# Fitting a nanobody to a lipocalin-like domain

A protein surface that mixes charged and nonpolar side chains poses two chemical problems at once. A binder must cover the nonpolar groups closely enough to exclude water, yet leave nearby charges either solvated or paired. The target here, a lipocalin-like domain-containing protein from Cytophagales, presents such a surface across its strands and loops, and the binder is a nanobody (VHH).

Target sequence: MKSFKKQLASVALGVLSLLSACDSPELAQIDAPLVGTWQLDAVTYGLTGITVRGDSLPFTESREYTTEGTFTIKHEERMIETGTFYTGRNSTGLLYQEAVYYPQDTTYQAYEVSSEGRLYLYERSAQGAVLADGATYEYKRQ

Starting nanobody: DVQLQESGGGLVQAGGSLRLSCAASGSSSSIAYMGWWRQAPGKEREFVARIYTDGDAKLADSVKGRFTISIDSAENTLALQMNRLKPEDTAVYYCFAYSRRLYWGQGTQVTVSS

Modelled complex:
């Protein structure tokens, strides 16, 4: 009687442990320095090296990356894109060590957050591709 | 990728009008907005106008009341109607479009003689 009840309890706990472990990966795939709201400050074009800054940009842009793995991009205070993201190493090994991945369209951006709290994003492209003359987008934290 | 082709530039007398067009092709992603920048000789590029596909438009103060921007979202064709042109409107006019990133045209010359 007692041995049979212990065996049933052990099996039930094992199943719960497996289900709980499957819920953890999403939290481990979000780089804390990227989280927050970012305001576009400059774009540097790769071919020319020319930087367009501030009021000379054709639009304003803000980006939000949340701890829940969602992002929002606004231009001129209008939401133009929203979706999910995750972070990880930049698998191409070029430009920046970290990348943000957008699974909805299988694209990514290499990025770096500086010690001064600036975000640098490389031009968005298909995952696994590197644009040779892509632009670099520079953001300040809001 | 989006490809942009401008047309309609040329030489016009001050007080005259021109209509620029920009055709967008090549993208499977929807275009969020299109617009125009210009660059005069020896100057930095300057914003002229942009329009969202729902018709929400913004124009630079220097061209308000003289220029009108429009978009045919079914054709992905952008237009800039330029009226009461001044010599200071002389520039290369660049079409741009946003579709997950910013794309630029090669530019079309507008020259306004006094």
């Amino acid at each position: 009687m007692k041995s049979f009840k212990k065996q049933l309890a052990s099996v039930a706990l094992g199943v719960l442990s497996l289900l709980s472990a499957c819920d953890s990966p999403e939290l481990a795939q979000i780089d804390a320095p990227l989280v927050g709201t970012w305001q576009l400050d400059a774009v540097t074009y790769g071919l020319t090296g020319i930087t367009v800054r501030g009021d000379s940009l054709p639009f304003t842009e803000s980006r939000e990356y949340t701890t829940e793995g969602t992002f929002t991009i606004k231009h001129e205070e209008r939401m133009i894109e929203t979706g999910t993201f995750y972070t990880g190493r930049n698998s191409t090994g070029l430009l920046y060590q970290e990348a943000v991945y957008y699974p909805q369209d299988t694209t990514y951006q290499a990025y770096e957050v500086s010690s001064e709290g600036r975000l640098y994003l490389y031009e968005r492209s298909a995952q696994g591709a590197v644009l040779a003359d892509g632009a670099t987008y520079e953001y300040k934290r809001q | 990728d989006v490809q942009l082709q401008e047309s309609g530039g040329g030489l016009v007398q001050a007080g005259g009008s021109l209509r620029l067009s920009c055709a967008a092709s090549g993208s499977s992603s929807s275009i969020a907005y299109m617009g125009w920048w210009r660059q005069a000789p020896g100057k930095e590029r300057e914003f002229v106008a942009r329009i969202y596909t729902d018709g929400d438009a913004k124009l630079a103060d220097s061209v308000k009341g003289r220029f009108t921007i429009s978009i045919d979202s079914a054709e992905n064709t952008l237009a800039l109607q330029m009226n009461r042109l001044k010599p200071e409107d002389t520039a290369v006019y660049y079409c741009f479009a946003y579709s997950r990133r910013l794309y630029w045209g090669q530019g079309t010359q507008v020259t306004v003689s006094s």

All structures and binding outcomes here are computed, not measured. Residues are numbered sequentially along each chain, without an antibody numbering scheme, and belong to the nanobody unless marked as the target's. Each variant is compared with its parent, the best design so far.

In the starting model, CDR1 meets target F59 and H75, CDR2 faces target H75, E76 and R78, and framework residues rest against target P58. CDR3 reaches from target F59 and I80 to the charged target residues E81, D105, E123 and R124.

## A57->T and R100->K

The predicted effect of A57->T with R100->K on binding is favorable. In CDR3, lysine keeps arginine's salt bridges to target E81 and D105. It now packs against target E81 and R124 instead of D105, although R124 remains a nearby like charge. Position 57 in CDR2 makes no lasting contact before or after.

Elsewhere, R50, D56 and Y98 gain packing contacts, while Y52 loses a hydrogen bond to the backbone of target H75. The smaller cation may fit this charged cluster better, but the two changes cannot be credited separately. Both pass into the new parent.

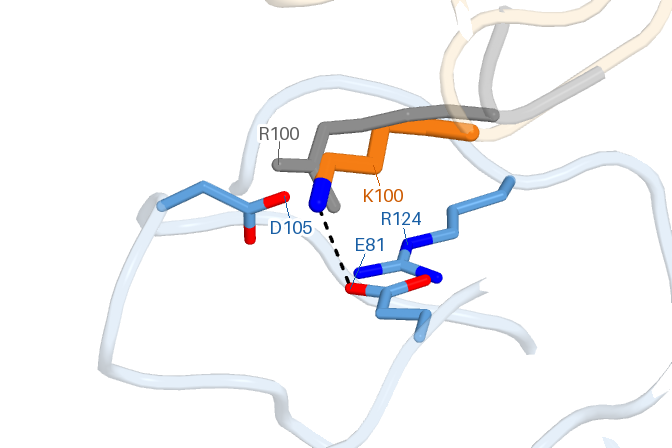
R100->K beside target E81, D105 and R124, with the old side chain in gray, the new one in orange and target residues in blue. Each close-up shows one of several predicted models, with close polar atoms joined by dashes; some don't hold up in repeat predictions, and the text doesn't count them.

## L102->P

In the models, L102->P appears to boost binding greatly. Leucine at this CDR3 position lies against target P58 and F59, whereas proline lies against target F59 and Y137. The nanobody shifts, bringing F96 onto target F59 and framework W104 onto target P58, while D56 stops packing against target R78.

Proline's ring often sits well against aromatic faces, and it also restricts the backbone. Either property could help settle the loop on this nonpolar patch. This variant becomes the parent.

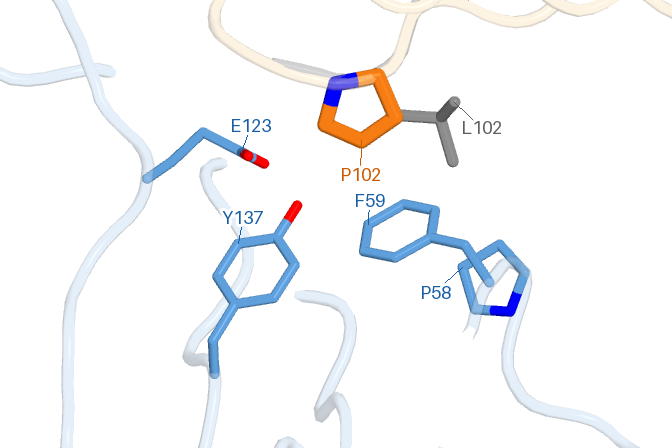
L102->P with target P58, F59, E123 and Y137.

## Y52->A and Y98->L

The variant with Y52->A and Y98->L is expected to bind far less avidly than the parent. In the parent, Y52 of CDR2 rests on target R78, and Y98 of CDR3 spans target F59, H75 and I80. The variant cannot be placed reliably on the target, so its contacts are unknown. Removing two broad rings plausibly costs much of the packing surface, though the share of each is unresolved. The parent is kept.

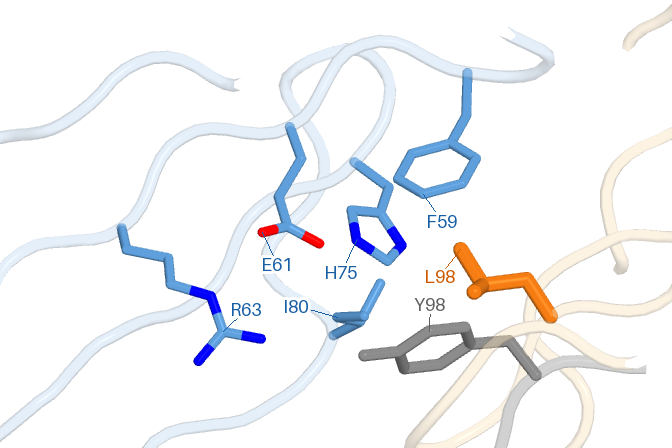
Y98->L with target F59, E61, R63, H75 and I80.

## K100->N and R101->Y

With K100->N and R101->Y in CDR3, predicted binding deteriorates sharply. Asparagine packs against and hydrogen-bonds to target R124, but gives up lysine's salt bridges to target E81 and D105. Tyrosine still touches target E123, without arginine's salt bridge to it or its contact with target L131. Framework E44, R50 and P102 also lose contacts. Removing two positive charges opposite acidic residues is a likely cause, and neither change is retained.

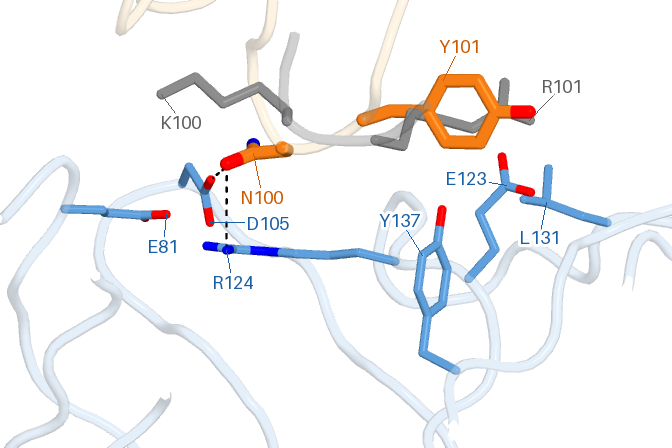
K100->N and R101->Y with target E81, D105, E123, R124, L131 and Y137.

## P102->T

The computed effect of P102->T is detrimental. Threonine only grazes target F59, E123 and Y137, whereas proline packs against both aromatic rings. F96 and W104 lose the contacts that arrived with proline, and R101 loses its salt bridge to target E123. This suggests that proline helps position its neighbors in a way that the more flexible, polar threonine does not. P102 stays.

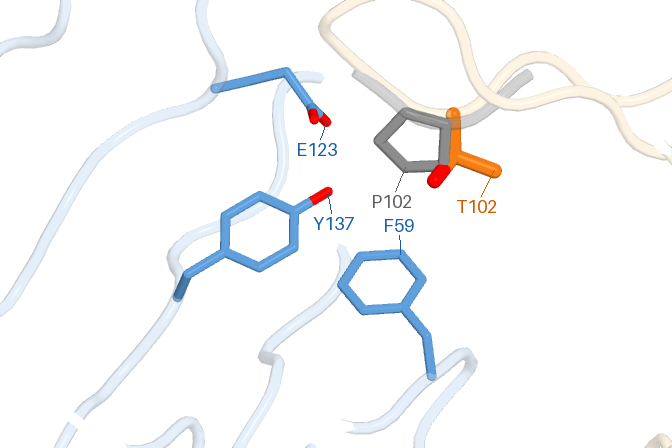
P102->T with target F59, E123 and Y137.

## A32->M and Y98->H

By prediction, A32->M with Y98->H appears to compromise binding severely. Position 32 in CDR1 touches target I80 as either alanine or methionine. Histidine at 98 keeps contact with target F59 and H75 but no longer reaches I80, and a salt bridge gained between K58 and target E76 does not compensate. A smaller, more polar ring may cover this patch poorly, although methionine's bulk could also contribute. Both changes are dropped.

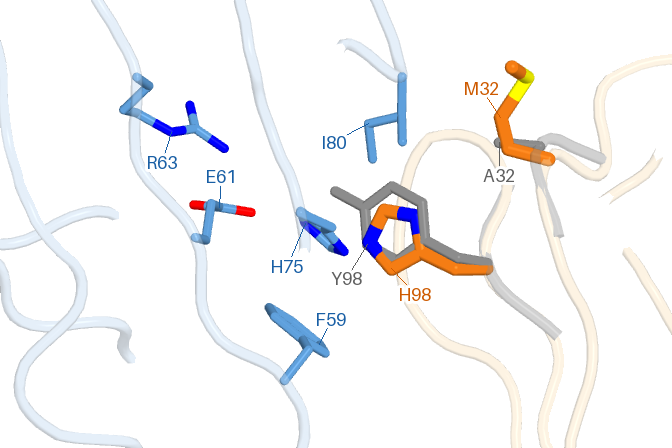
A32->M and Y98->H with target F59, E61, R63, H75 and I80.

## Y52->A

The Y52->A variant should, by the models, bind far less avidly than the parent. Tyrosine packs against target R78, which alanine's methyl group hardly reaches. R50 now lies near the like charge of target R78 and stops packing on target E76, while K100 loses its salt bridge to target D105.

This single change shows that position 52 matters even with Y98 intact. An aromatic ring is a good partner for arginine, and here it may also hold two positive charges apart. The parent stands.

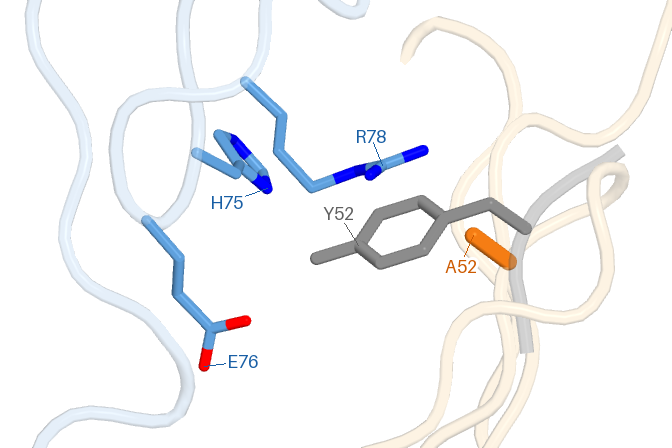
Y52->A with target H75, E76 and R78.

## D54->H

For the D54->H variant, modelled binding weakens. Aspartate in CDR2 forms a salt bridge with target R78. Histidine hydrogen-bonds to the same arginine and packs against it, but is mostly uncharged at neutral pH. These contacts seem to be worth less than the charge pair they replace, and D54 is kept.

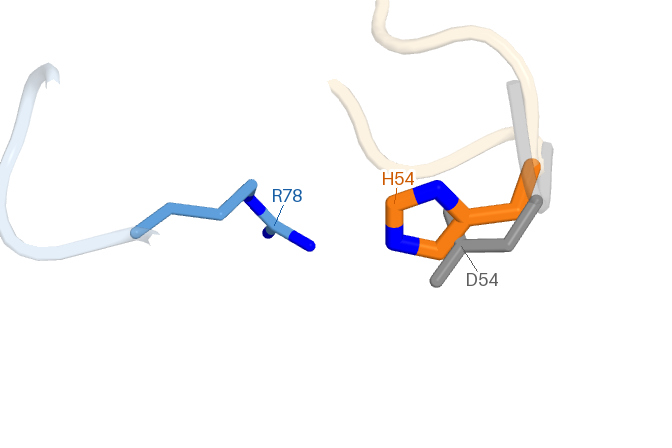
D54->H beside target R78.

## K100->Q

The predicted effect of K100->Q is unfavorable. Glutamine hydrogen-bonds to target D105 and still packs against target R124, but the salt bridges to target E81 and D105 disappear. P102 also loses touch with target Y137. A neutral side chain avoids repulsion from the neighboring arginine, yet pairing with the two acids apparently matters more. K100 remains.

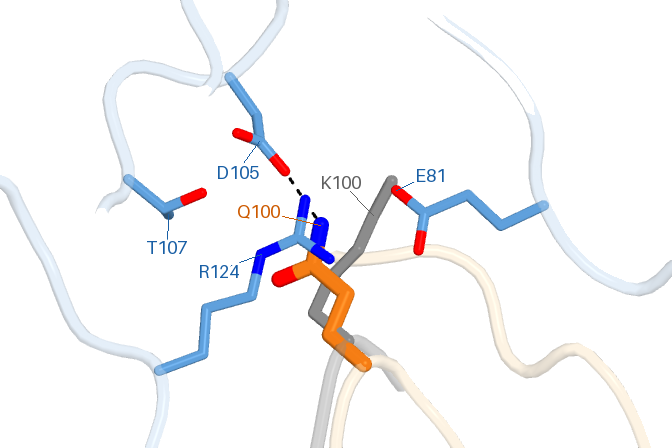
K100->Q with target E81, D105, T107 and R124.

## D56->P

In the calculations, D56->P appears to be roughly neutral. This CDR2 aspartate also forms a salt bridge with target R78, and proline makes only glancing contact there. The contacts do not explain why the loss is tolerated, though D54 may supply enough countercharge. Two salt bridges to one residue need not be equally valuable. The change is not carried forward.

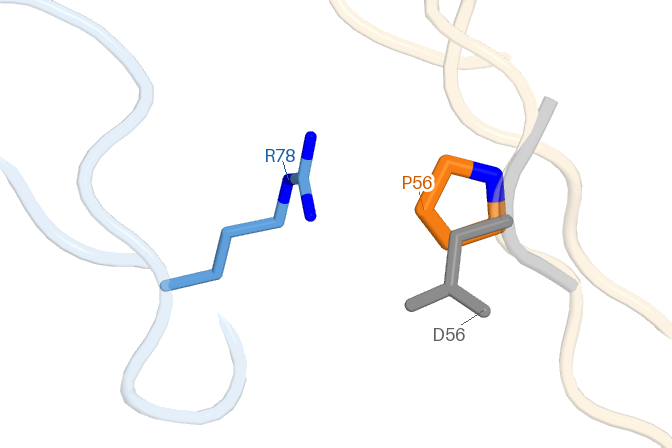
D56->P beside target R78.

## F96->L and R101->A

The variant with F96->L and R101->A is predicted to bind much less avidly than the parent. Leucine loses the phenylalanine's contact with target F59. Alanine still touches target E123, but has neither the salt bridge to it nor the reach to target L131.

The nanobody shifts, and Y98 gains a hydrogen bond to target E61 while R50, K100 and P102 each lose a contact. Shortening these CDR3 side chains probably loosens the wider fit, with either or both responsible. The parent is unchanged.

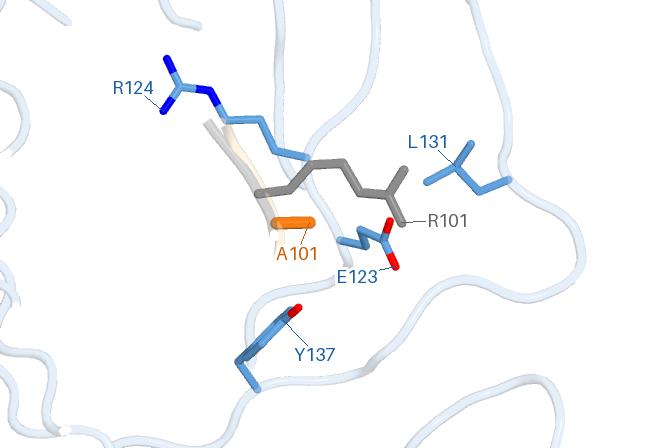
R101->A with target E123, R124, L131 and Y137.

## Y98->D

For the Y98->D variant, computed binding deteriorates steeply. Tyrosine covers target F59, H75 and I80, but with aspartate no dependable model of the complex emerges. A short carboxylate is costly to strip of water and offers little nonpolar surface, so it probably cannot replace the ring on this patch. Y98 is retained.

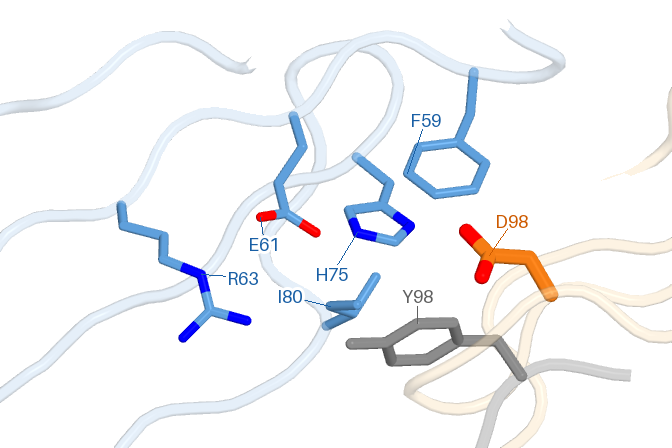
Y98->D with target F59, E61, R63, H75 and I80.

## Y98->F and P102->N

The modelled effect of Y98->F with P102->N is strongly detrimental. Both parent residues touch target F59, and the variant has no trustworthy placement from which to read new contacts. Phenylalanine removes only a hydroxyl, while asparagine replaces proline's ring with a polar amide. The threonine result makes the loss of proline a plausible contributor, but the hydroxyl's role remains open. Neither change is kept.

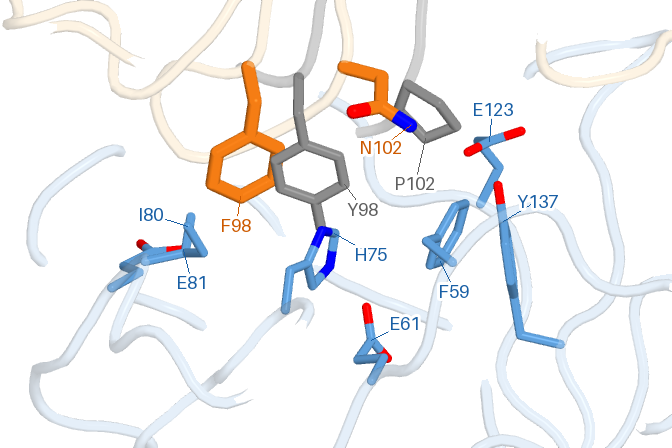
Y98->F and P102->N with target residues including F59, H75, I80 and Y137.

## S28->T and Y52->W

According to the predictions, S28->T with Y52->W appears to boost binding. Where tyrosine packs only against target R78, the larger indole spreads across target H75, E76, R78 and I80. Position 28 in CDR1 has no persistent contact in either form, so tryptophan is the likelier source of the gain, although it is not tested alone. The improvement comes despite the loss of the salt bridge between R101 and target E123. Both changes enter the parent.

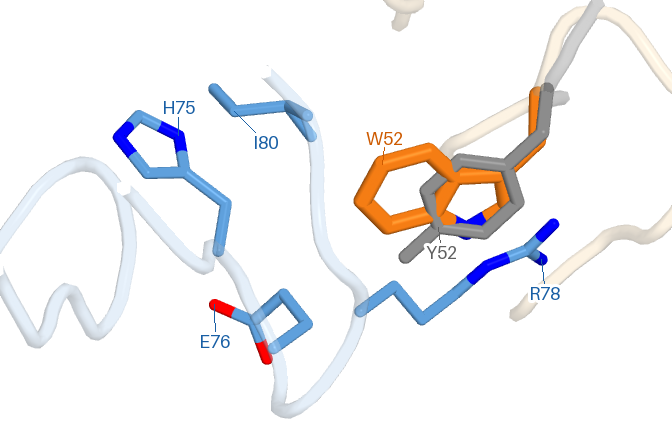
Y52->W with target H75, E76, R78 and I80.

## T53->M and R101->Y

The variant with T53->M and R101->Y is expected to bind less avidly than this parent. Position 53 in CDR2 makes no steady contact either way. At 101, tyrosine rests on target R124 in place of arginine's contacts with target E123 and L131.

The nanobody shifts, giving W52 a hydrogen bond to target E76 but costing A32, R50 and F96 packing contacts. Because the parent already lacks the R101 salt bridge, altered packing is a more plausible explanation, though an indirect effect of methionine is possible. The parent is kept.

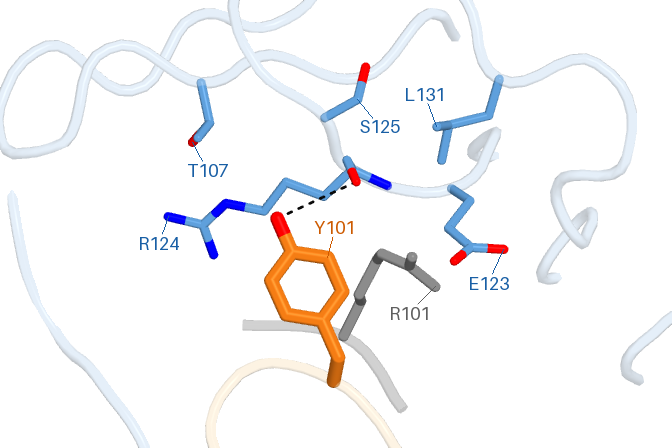
R101->Y with target T107, E123, R124, S125 and L131.

## S30->G and Y33->G

With S30->G and Y33->G in CDR1, predicted binding falls sharply. S30 has no regular partner on the target, whereas Y33 both packs against and hydrogen-bonds to target H75. The variant's binding orientation is too uncertain to interpret. Loss of the tyrosine is a likely cause, and two glycines may also make the loop more mobile. Both changes are discarded.

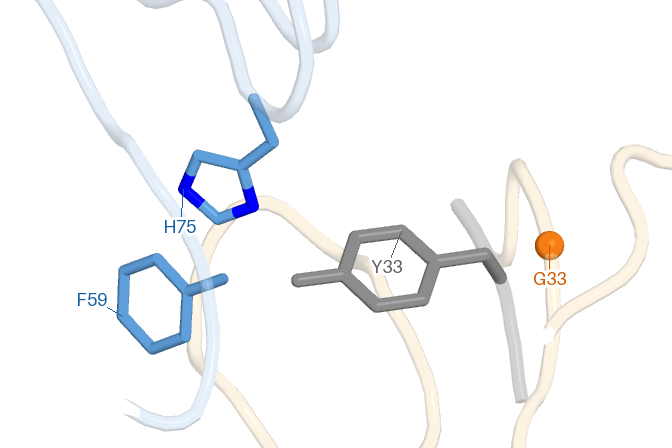
Y33->G with target F59 and H75.

## What this target wants from a binder

The best design carries S28->T, Y52->W, A57->T, R100->K and L102->P. It is predicted to bind far better than the starting nanobody, and its interface is modelled with confidence.

Final nanobody: DVQLQESGGGLVQAGGSLRLSCAASGSTSSIAYMGWWRQAPGKEREFVARIWTDGDTKLADSVKGRFTISIDSAENTLALQMNRLKPEDTAVYYCFAYSKRPYWGQGTQVTVSS

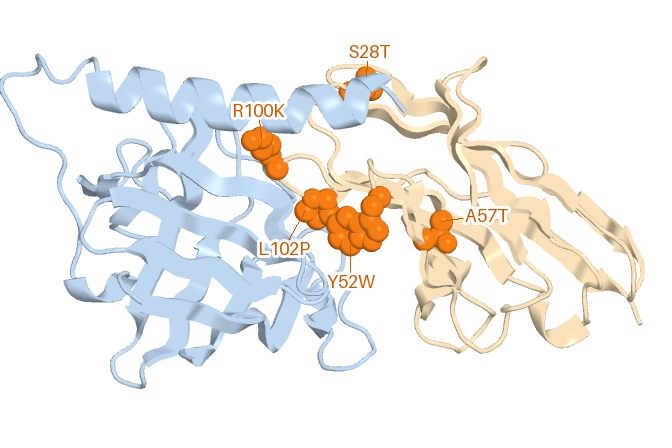
The final complex, with the target in pale blue, the nanobody in pale orange and side chains that differ from the start as orange spheres.

The predictions favor rings over the patch formed by target P58, F59, H75, I80 and Y137. The clearest cases are proline at 102, tyrosine at 98 and a large aromatic at 52, where the best design's tryptophan also covers target E76 and R78. Y33 and F96 extend this packing, although the evidence for them comes only from paired changes.

Around that patch, the predictions favor complementary charges: a cation at 100, lysine in the best design, for target E81 and D105, and aspartate at 54 for target R78. Arginine at 101 also seems preferred, perhaps for its reach across target E123 and L131, but it is never changed alone. Position 56 tolerates proline despite losing its salt bridge.

The changes to avoid, on these predictions, are those that shrink the aromatic side chains, put an acid at 98, replace P102 with a small polar residue, or neutralize position 54 or 100. At those two charged positions, a new hydrogen bond does not appear to repay the lost charge pairing.